Side chains at the interface of a minibinder and an inhibitor I9 domain

A tyrosine is the lone aromatic residue in this site on the inhibitor I9 domain-containing protein from Chryseobacterium, where it shares a surface built mostly of strands with isoleucines, valines and polar side chains. The binder is an 80-residue minibinder. Every structure here, and every gain, loss or tie in binding, is a computed estimate and not a measurement.

Target sequence: MKTYIAVLKKDIDIENLEKELKKKNIKPAAHYTSIGVVKLESEKPVYQKDFEEYFISVEEDKNIKIE

Starting binder sequence: HSNFNGIVVLKFQPKKAKTPQQMKRFMKRVRRKSRKRGIRARIDFTKDNAFYVRFEPLKGMEGLSKKQFVRKIKRVFREL

The binder's first strand pairs with the backbone of target Ile64 and Ile66, while its second and third strands face target Tyr32 and Ile35. Each step makes substitutions in the parent sequence, meaning the best binder so far, and is judged against it.

Does changing glutamine 13 to methionine and aspartate 44 to glutamate enhance binding? No, predicted binding is about the same. Met13 keeps the first strand's backbone hydrogen bonds to target Ile64 and Ile66, which need no particular side chain. On the second strand, Glu44 still touches target Tyr32 and Ile35 and bonds to target Ser34.

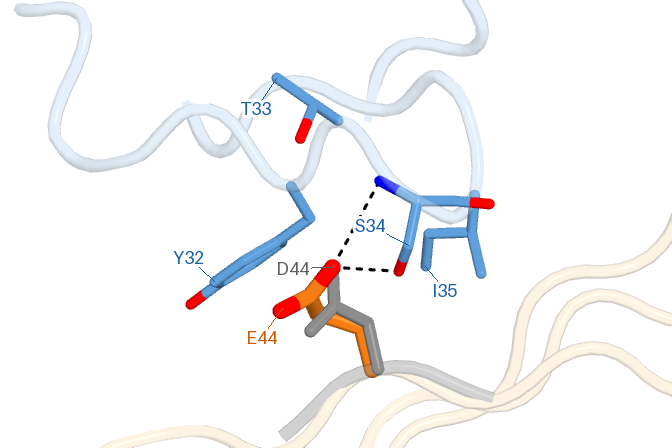
Binder aspartate 44 to glutamate, with the old side chain gray, the new one orange, and target residues including Tyr32, Ser34 and Ile35 blue. Dashes in these pictures mark polar contacts in a single prediction; only those that persist from model to model count as bonds in the text.

Is asparagine 5 to tryptophan, with tyrosine 52 to glutamate, bad news for binding? Yes, the prediction is very bad news, and the variant cannot be placed reliably. In the parent, loop residue Asn5 touches target Ile56, and third-strand Tyr52 rests against target Ile5, Tyr32 and Asp61, hydrogen bonding to the last. Glutamate may repel that aspartate, though the bulky tryptophan could also be responsible.

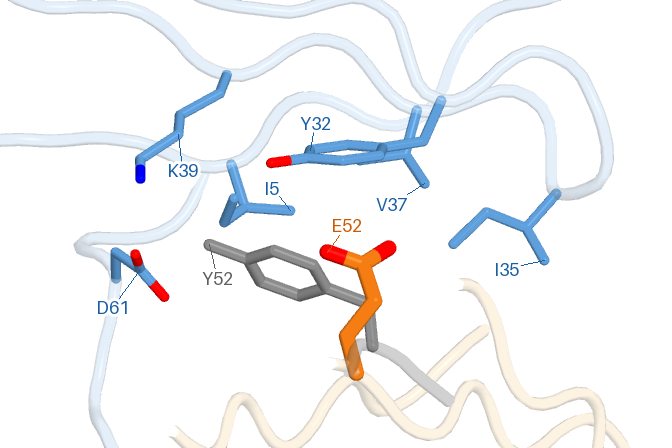
Binder tyrosine 52 to glutamate, overlaid on the parent's pose near target Ile5, Tyr32 and Asp61.

Would proline 14 to valine be a step backward? No, in the model it is more like standing still. Pro14, at the end of the binder's first strand, leans on target Ile66, whereas valine only grazes it. That contact appears dispensable.

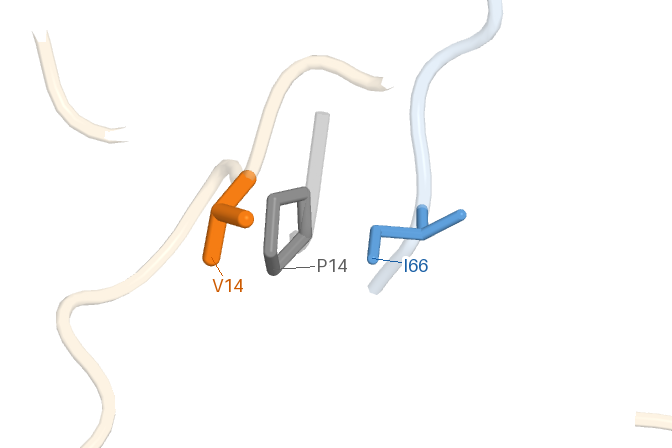
Binder proline 14 to valine beside target Ile66.

Does isoleucine 7 to leucine, with tyrosine 52 to tryptophan, hurt binding? Yes, it hurts predicted binding badly, leaving no dependable arrangement of the complex. In the parent, loop residue Ile7 lies against target Val7. Leucine changes the shape there, while tryptophan enlarges the ring at 52 and lacks the hydroxyl suited to target Asp61. Either could spoil a close fit.

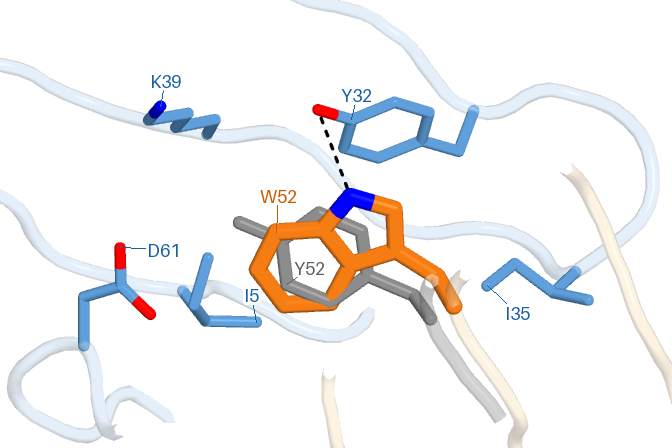
Binder tyrosine 52 to tryptophan among target Ile5, Tyr32, Lys39 and Asp61.

Does changing tyrosine 52 to glutamine and arginine 54 to leucine enhance binding? No, it sharply reduces predicted binding, and the binder's position becomes uncertain. The parent's Arg54, also on the third strand, touches target Ile35 and hydrogen bonds to its backbone, a bond the leucine side chain cannot make. Every variant lacking Tyr52 fares poorly, which suggests that it matters, although it is never replaced alone.

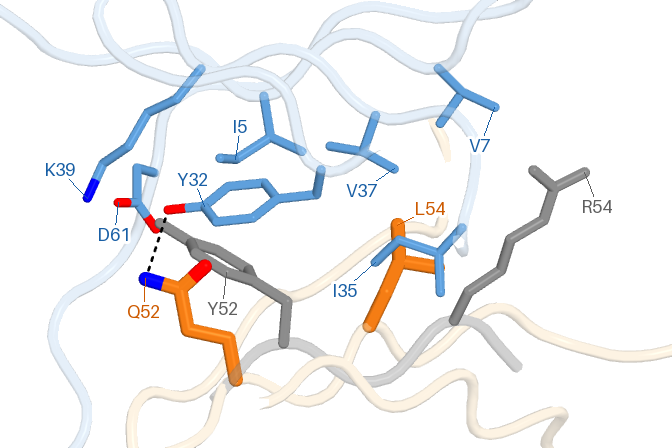
Binder tyrosine 52 to glutamine and arginine 54 to leucine, facing target Tyr32, Ile35 and Asp61.

Is valine 9 to lysine, with phenylalanine 45 to tyrosine, bad news? Yes, computed binding is far worse, with no trustworthy structure. The parent's first-strand Val9 nestles against target Ile5 and Val37, while its second-strand Phe45 hardly reaches target Tyr32. A charge forced into the hydrophobic patch is the likelier cause.

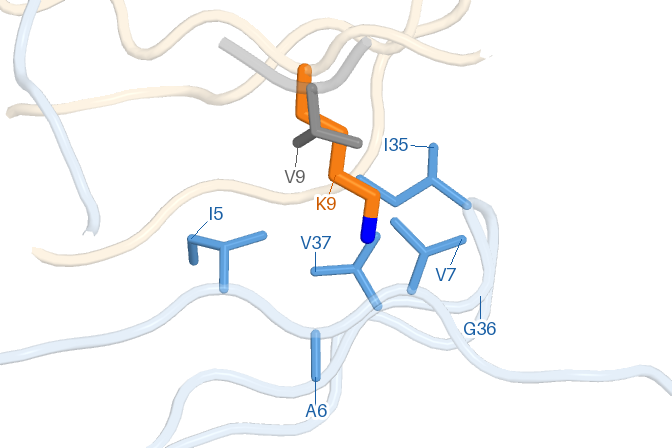
Binder valine 9 to lysine, overlaid on the parent's pose near target Ile5, Val7 and Val37.

Would lysine 15 to aspartate, with aspartate 44 to valine, set the binder back? No, predicted binding holds about level. Loop residue 15 and binder Gln13 both lose their backbone bonds to target Ile66. Val44 gives up the bond to target Ser34 but stays against target Tyr32 and Ile35, so a nonpolar residue seems acceptable there.

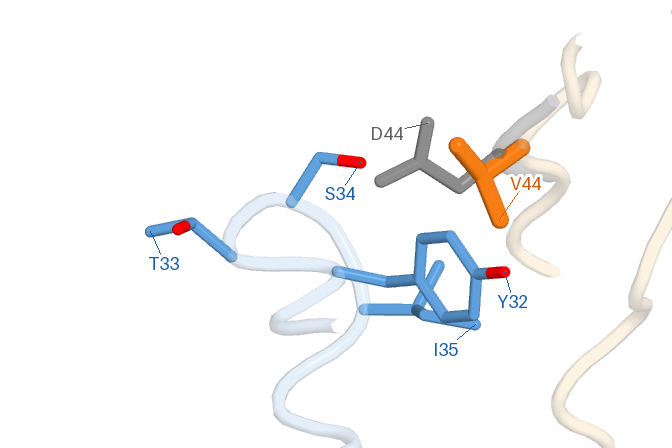
Binder aspartate 44 to valine beside target Tyr32, Ser34 and Ile35.

Does phenylalanine 51 to leucine hurt binding? No, modelled binding is essentially unchanged. The third-strand ring reaches target Ile66 and the smaller leucine does not reliably do so. Binder Phe12, Pro14 and Phe26 also meet that isoleucine, which may cushion the loss.

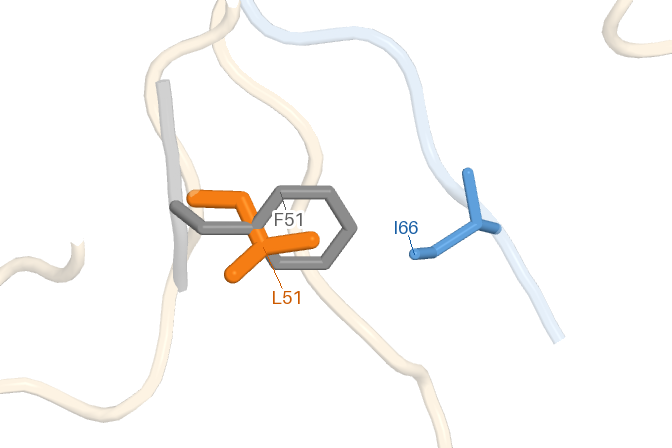
Binder phenylalanine 51 to leucine near target Ile66.

Does the threonine 46 to aspartate variant enhance binding? Yes, it enhances predicted binding and becomes the parent sequence. On the second strand, threonine simply rests against target Tyr32. Aspartate keeps that contact, hydrogen bonds to the tyrosine and forms a salt bridge with target Lys39. Binder Tyr52 now also touches and bonds to that lysine, and binder Lys15 settles against target Ile66. The substitution stands alone and earns the credit, probably because its charge completes a small polar network.

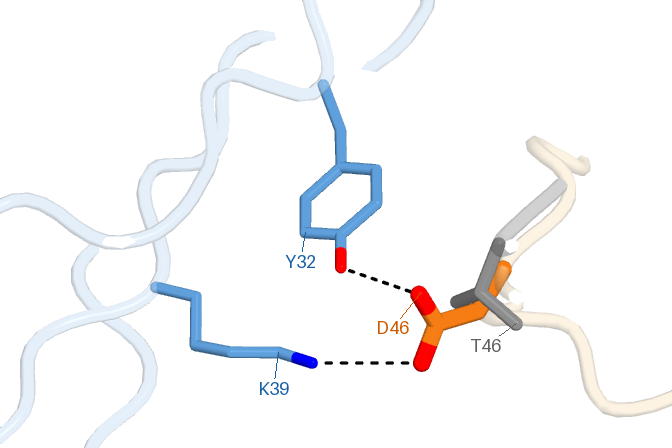
Binder threonine 46 to aspartate with target Tyr32 and Lys39.

Is asparagine 5 to lysine, with valine 9 to isoleucine, bad news? Yes, predicted binding falls. Lys5 still touches target Ile56, and Ile9 adds target Val7 to valine's contacts. However, binder Arg42 lets go of target Ser34 and Ile35, and binder Lys15 no longer lies against target Ile66. The extra bulk may shift the sheet, although the new charge cannot be excluded.

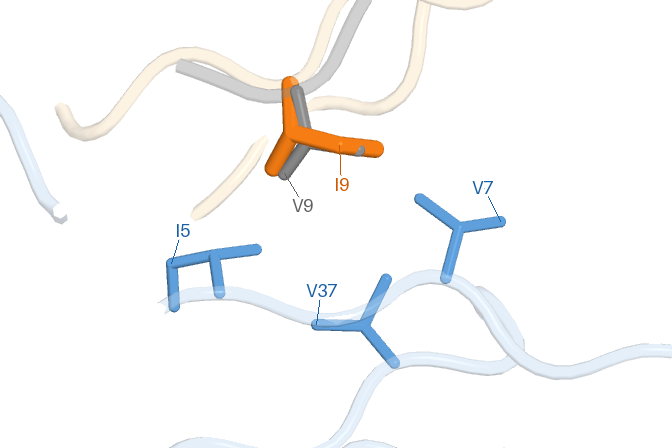
Binder valine 9 to isoleucine among target Ile5, Val7 and Val37.

Would lysine 11 to arginine, with aspartate 44 to alanine, be a step backward? No, it is a large predicted step forward, and both substitutions enter the parent sequence. First-strand Arg11 keeps the backbone bond to target Ile64, adds one to target Lys62 and hydrogen bonds to target Asn63, though it remains near the like charge of target Lys39. Ala44 loses the bond to target Ser34 but still meets target Tyr32 and Ile35.

Elsewhere, binder Asn5 and Gln13 gain bonds to target Ser57 and Asn63 respectively, and binder Leu10 reaches target Lys62. Longer strand pairing may explain the gain, as may removing an acid close to binder Asp46. This step cannot separate the two.

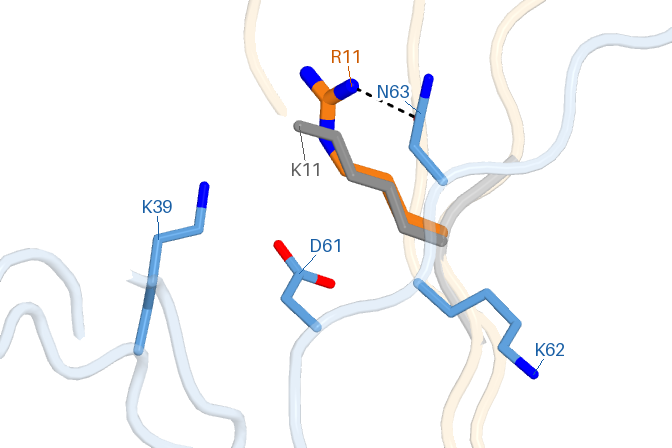
Binder lysine 11 to arginine near target Lys39, Lys62 and Asn63.

Does phenylalanine 12 to histidine, with aspartate 46 to glutamate, hurt binding? Yes, computed binding suffers greatly. First-strand Phe12 covers target Ile64 and Ile66, whereas the more polar histidine holds no lasting contact. Binder Leu10 and Arg11 also lose their hold on target Lys62. Glu46 preserves aspartate's interactions, so suspicion falls on histidine, though the longer acid could displace the sheet.

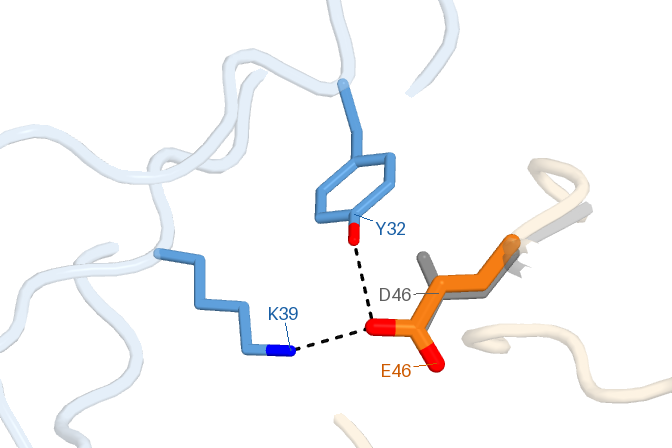
Binder aspartate 46 to glutamate with target Tyr32 and Lys39.

Does changing lysine 15 to alanine and phenylalanine 45 to proline enhance binding? No, predicted binding is practically unaltered. Ala15 gives up lysine's contact with target Lys65 and its salt bridge to target Glu67, but keeps the backbone bond to target Ile66. Pro45, like phenylalanine, only brushes target Tyr32. Neither original side chain looks essential.

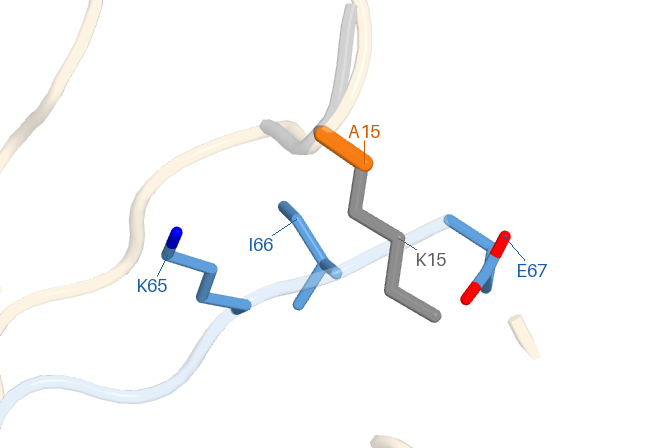
Binder lysine 15 to alanine beside target Lys65, Ile66 and Glu67.

Is lysine 18 to glutamine, with arginine 54 to glutamate, bad news? Yes, binding is expected to be much weaker. Loop residue 18 loses its bond to the backbone of target Glu67. Glu54 still touches target Ile35 but no longer bonds to its backbone, plausibly because a carboxylate cannot donate a hydrogen bond to a carbonyl. Either loss may contribute.

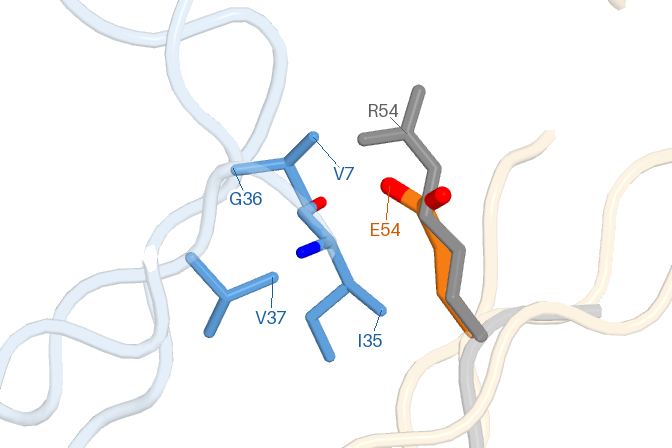
Binder arginine 54 to glutamate near target Val7, Ile35 and Val37.

Would leucine 10 to methionine set the binder back? No, the prediction barely moves. This first-strand residue loses touch with target Lys62 but stays against target Ile64, which either hydrophobic side chain seems to suit.

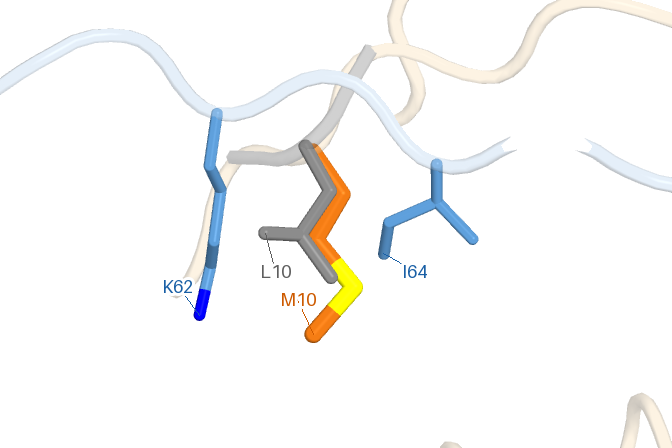
Binder leucine 10 to methionine with target Lys62 and Ile64.

Does lysine 15 to tyrosine, with arginine 54 to tyrosine, hurt binding? Yes, modelled binding drops steeply. Tyr15 lies along target Lys65, Ile66 and Glu67 without the salt bridge, and Tyr54 touches target Ile35 without bonding to its backbone. Since the Ala15 variant tolerates losing that salt bridge, removing Arg54 is the more probable cause.

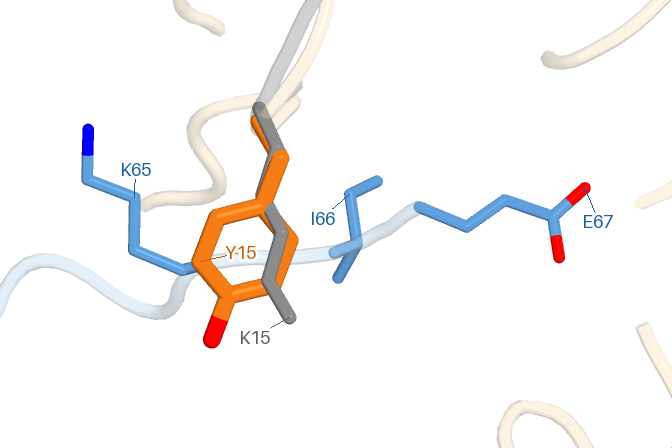
Binder lysine 15 to tyrosine beside target Lys65, Ile66 and Glu67.

Does the arginine 37 to lysine variant enhance binding? No, predicted binding stays much the same. Both residues are positive, and neither makes lasting contact with the target from the binder's first helix. Binder Asn5 loses its bond to target Ser57, apparently at little cost.

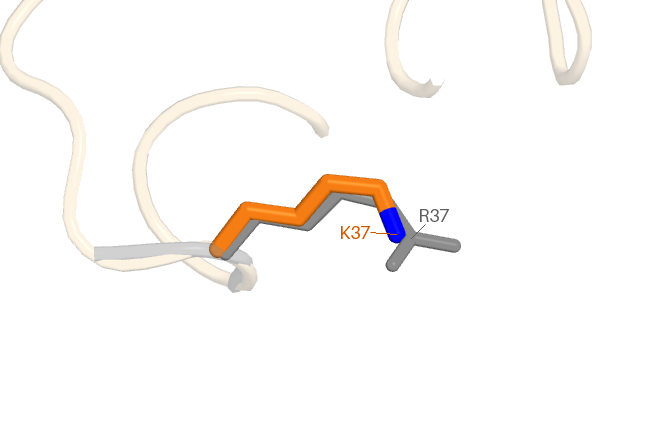
Binder arginine 37 to lysine, with no target residue near enough to draw.

Is leucine 10 to tryptophan, with lysine 15 to alanine, bad news? No, the prediction is neither good nor bad. Trp10 meets target Lys62 and Ile64 as leucine does, suggesting room for a larger group. Ala15 again sheds the salt bridge while retaining the backbone bond to target Ile66.

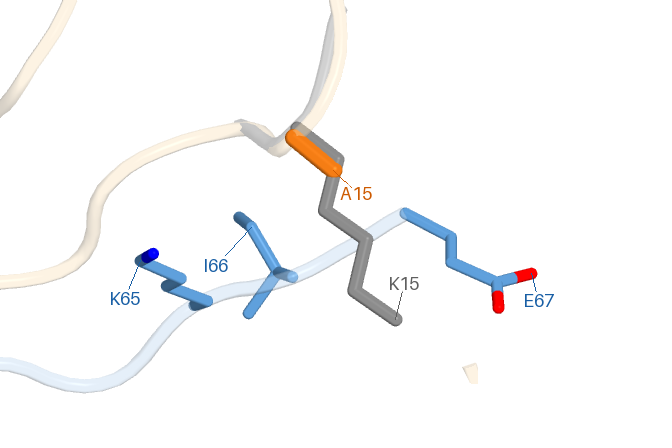
Binder lysine 15 to alanine near target Lys65, Ile66 and Glu67.

Would phenylalanine 12 to leucine, with phenylalanine 45 to proline, be a step backward? No, it is a predicted step forward, and both substitutions are kept. Leu12 holds target Ile64 but leaves target Ile66, as do binder Pro14 and Phe51. Phe77, on the binder's second helix, now meets both isoleucines, while Pro45 still scarcely reaches target Tyr32. A smaller residue at 12 that remains hydrophobic, unlike histidine, may allow better repacking. The earlier tie for a Pro45 variant points toward leucine, but neither substitution is tried alone.

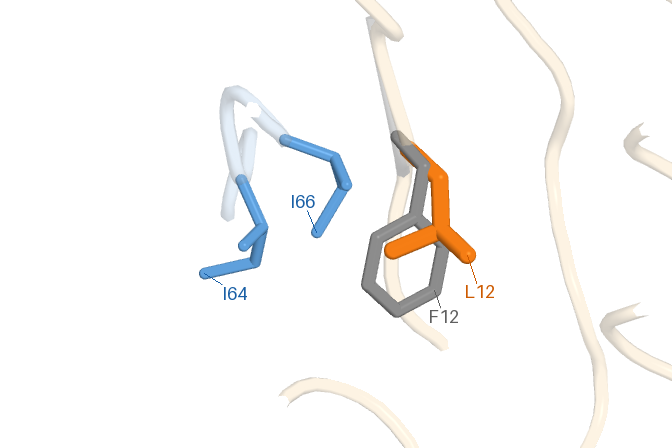
Binder phenylalanine 12 to leucine with target Ile64 and Ile66.

This variant is the best of the series, with far better predicted binding than the start. It carries Arg11, Leu12, Ala44, Pro45 and Asp46.

Final binder sequence: HSNFNGIVVLRLQPKKAKTPQQMKRFMKRVRRKSRKRGIRARIAPDKDNAFYVRFEPLKGMEGLSKKQFVRKIKRVFREL

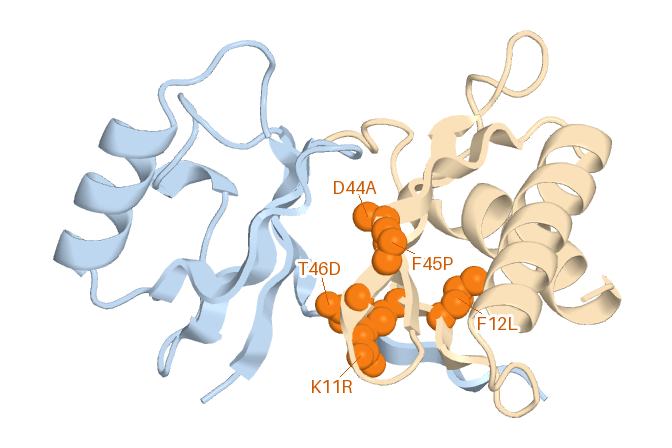
The whole final complex, with the target pale blue, the binder pale orange and side chains that differ from the start as orange spheres.

The predictions favor a binder that pairs its first strand with the backbone of target Lys62, Ile64 and Ile66, with arginine at 11 bonding to target Asn63. They favor hydrophobic cover alongside: binder Ile7 and Val9 against target Ile5, Val7 and Val37, and binder Leu12, Phe26 and Phe77 around target Ile64 and Ile66. Near target Tyr32, the clearest preference is aspartate at 46, which also pairs with target Lys39. Evidence from paired substitutions supports keeping binder Tyr52 for target Asp61 and binder Arg54 for the backbone of target Ile35, with alanine sufficient at 44.

Binder positions 10, 13, 14, 15, 37, 45 and 51 each accept at least some change. The predictions argue against a charge at 9, a polar residue at 12 and replacing Tyr52 or Arg54, although each of those warnings rests on variants that also change another position.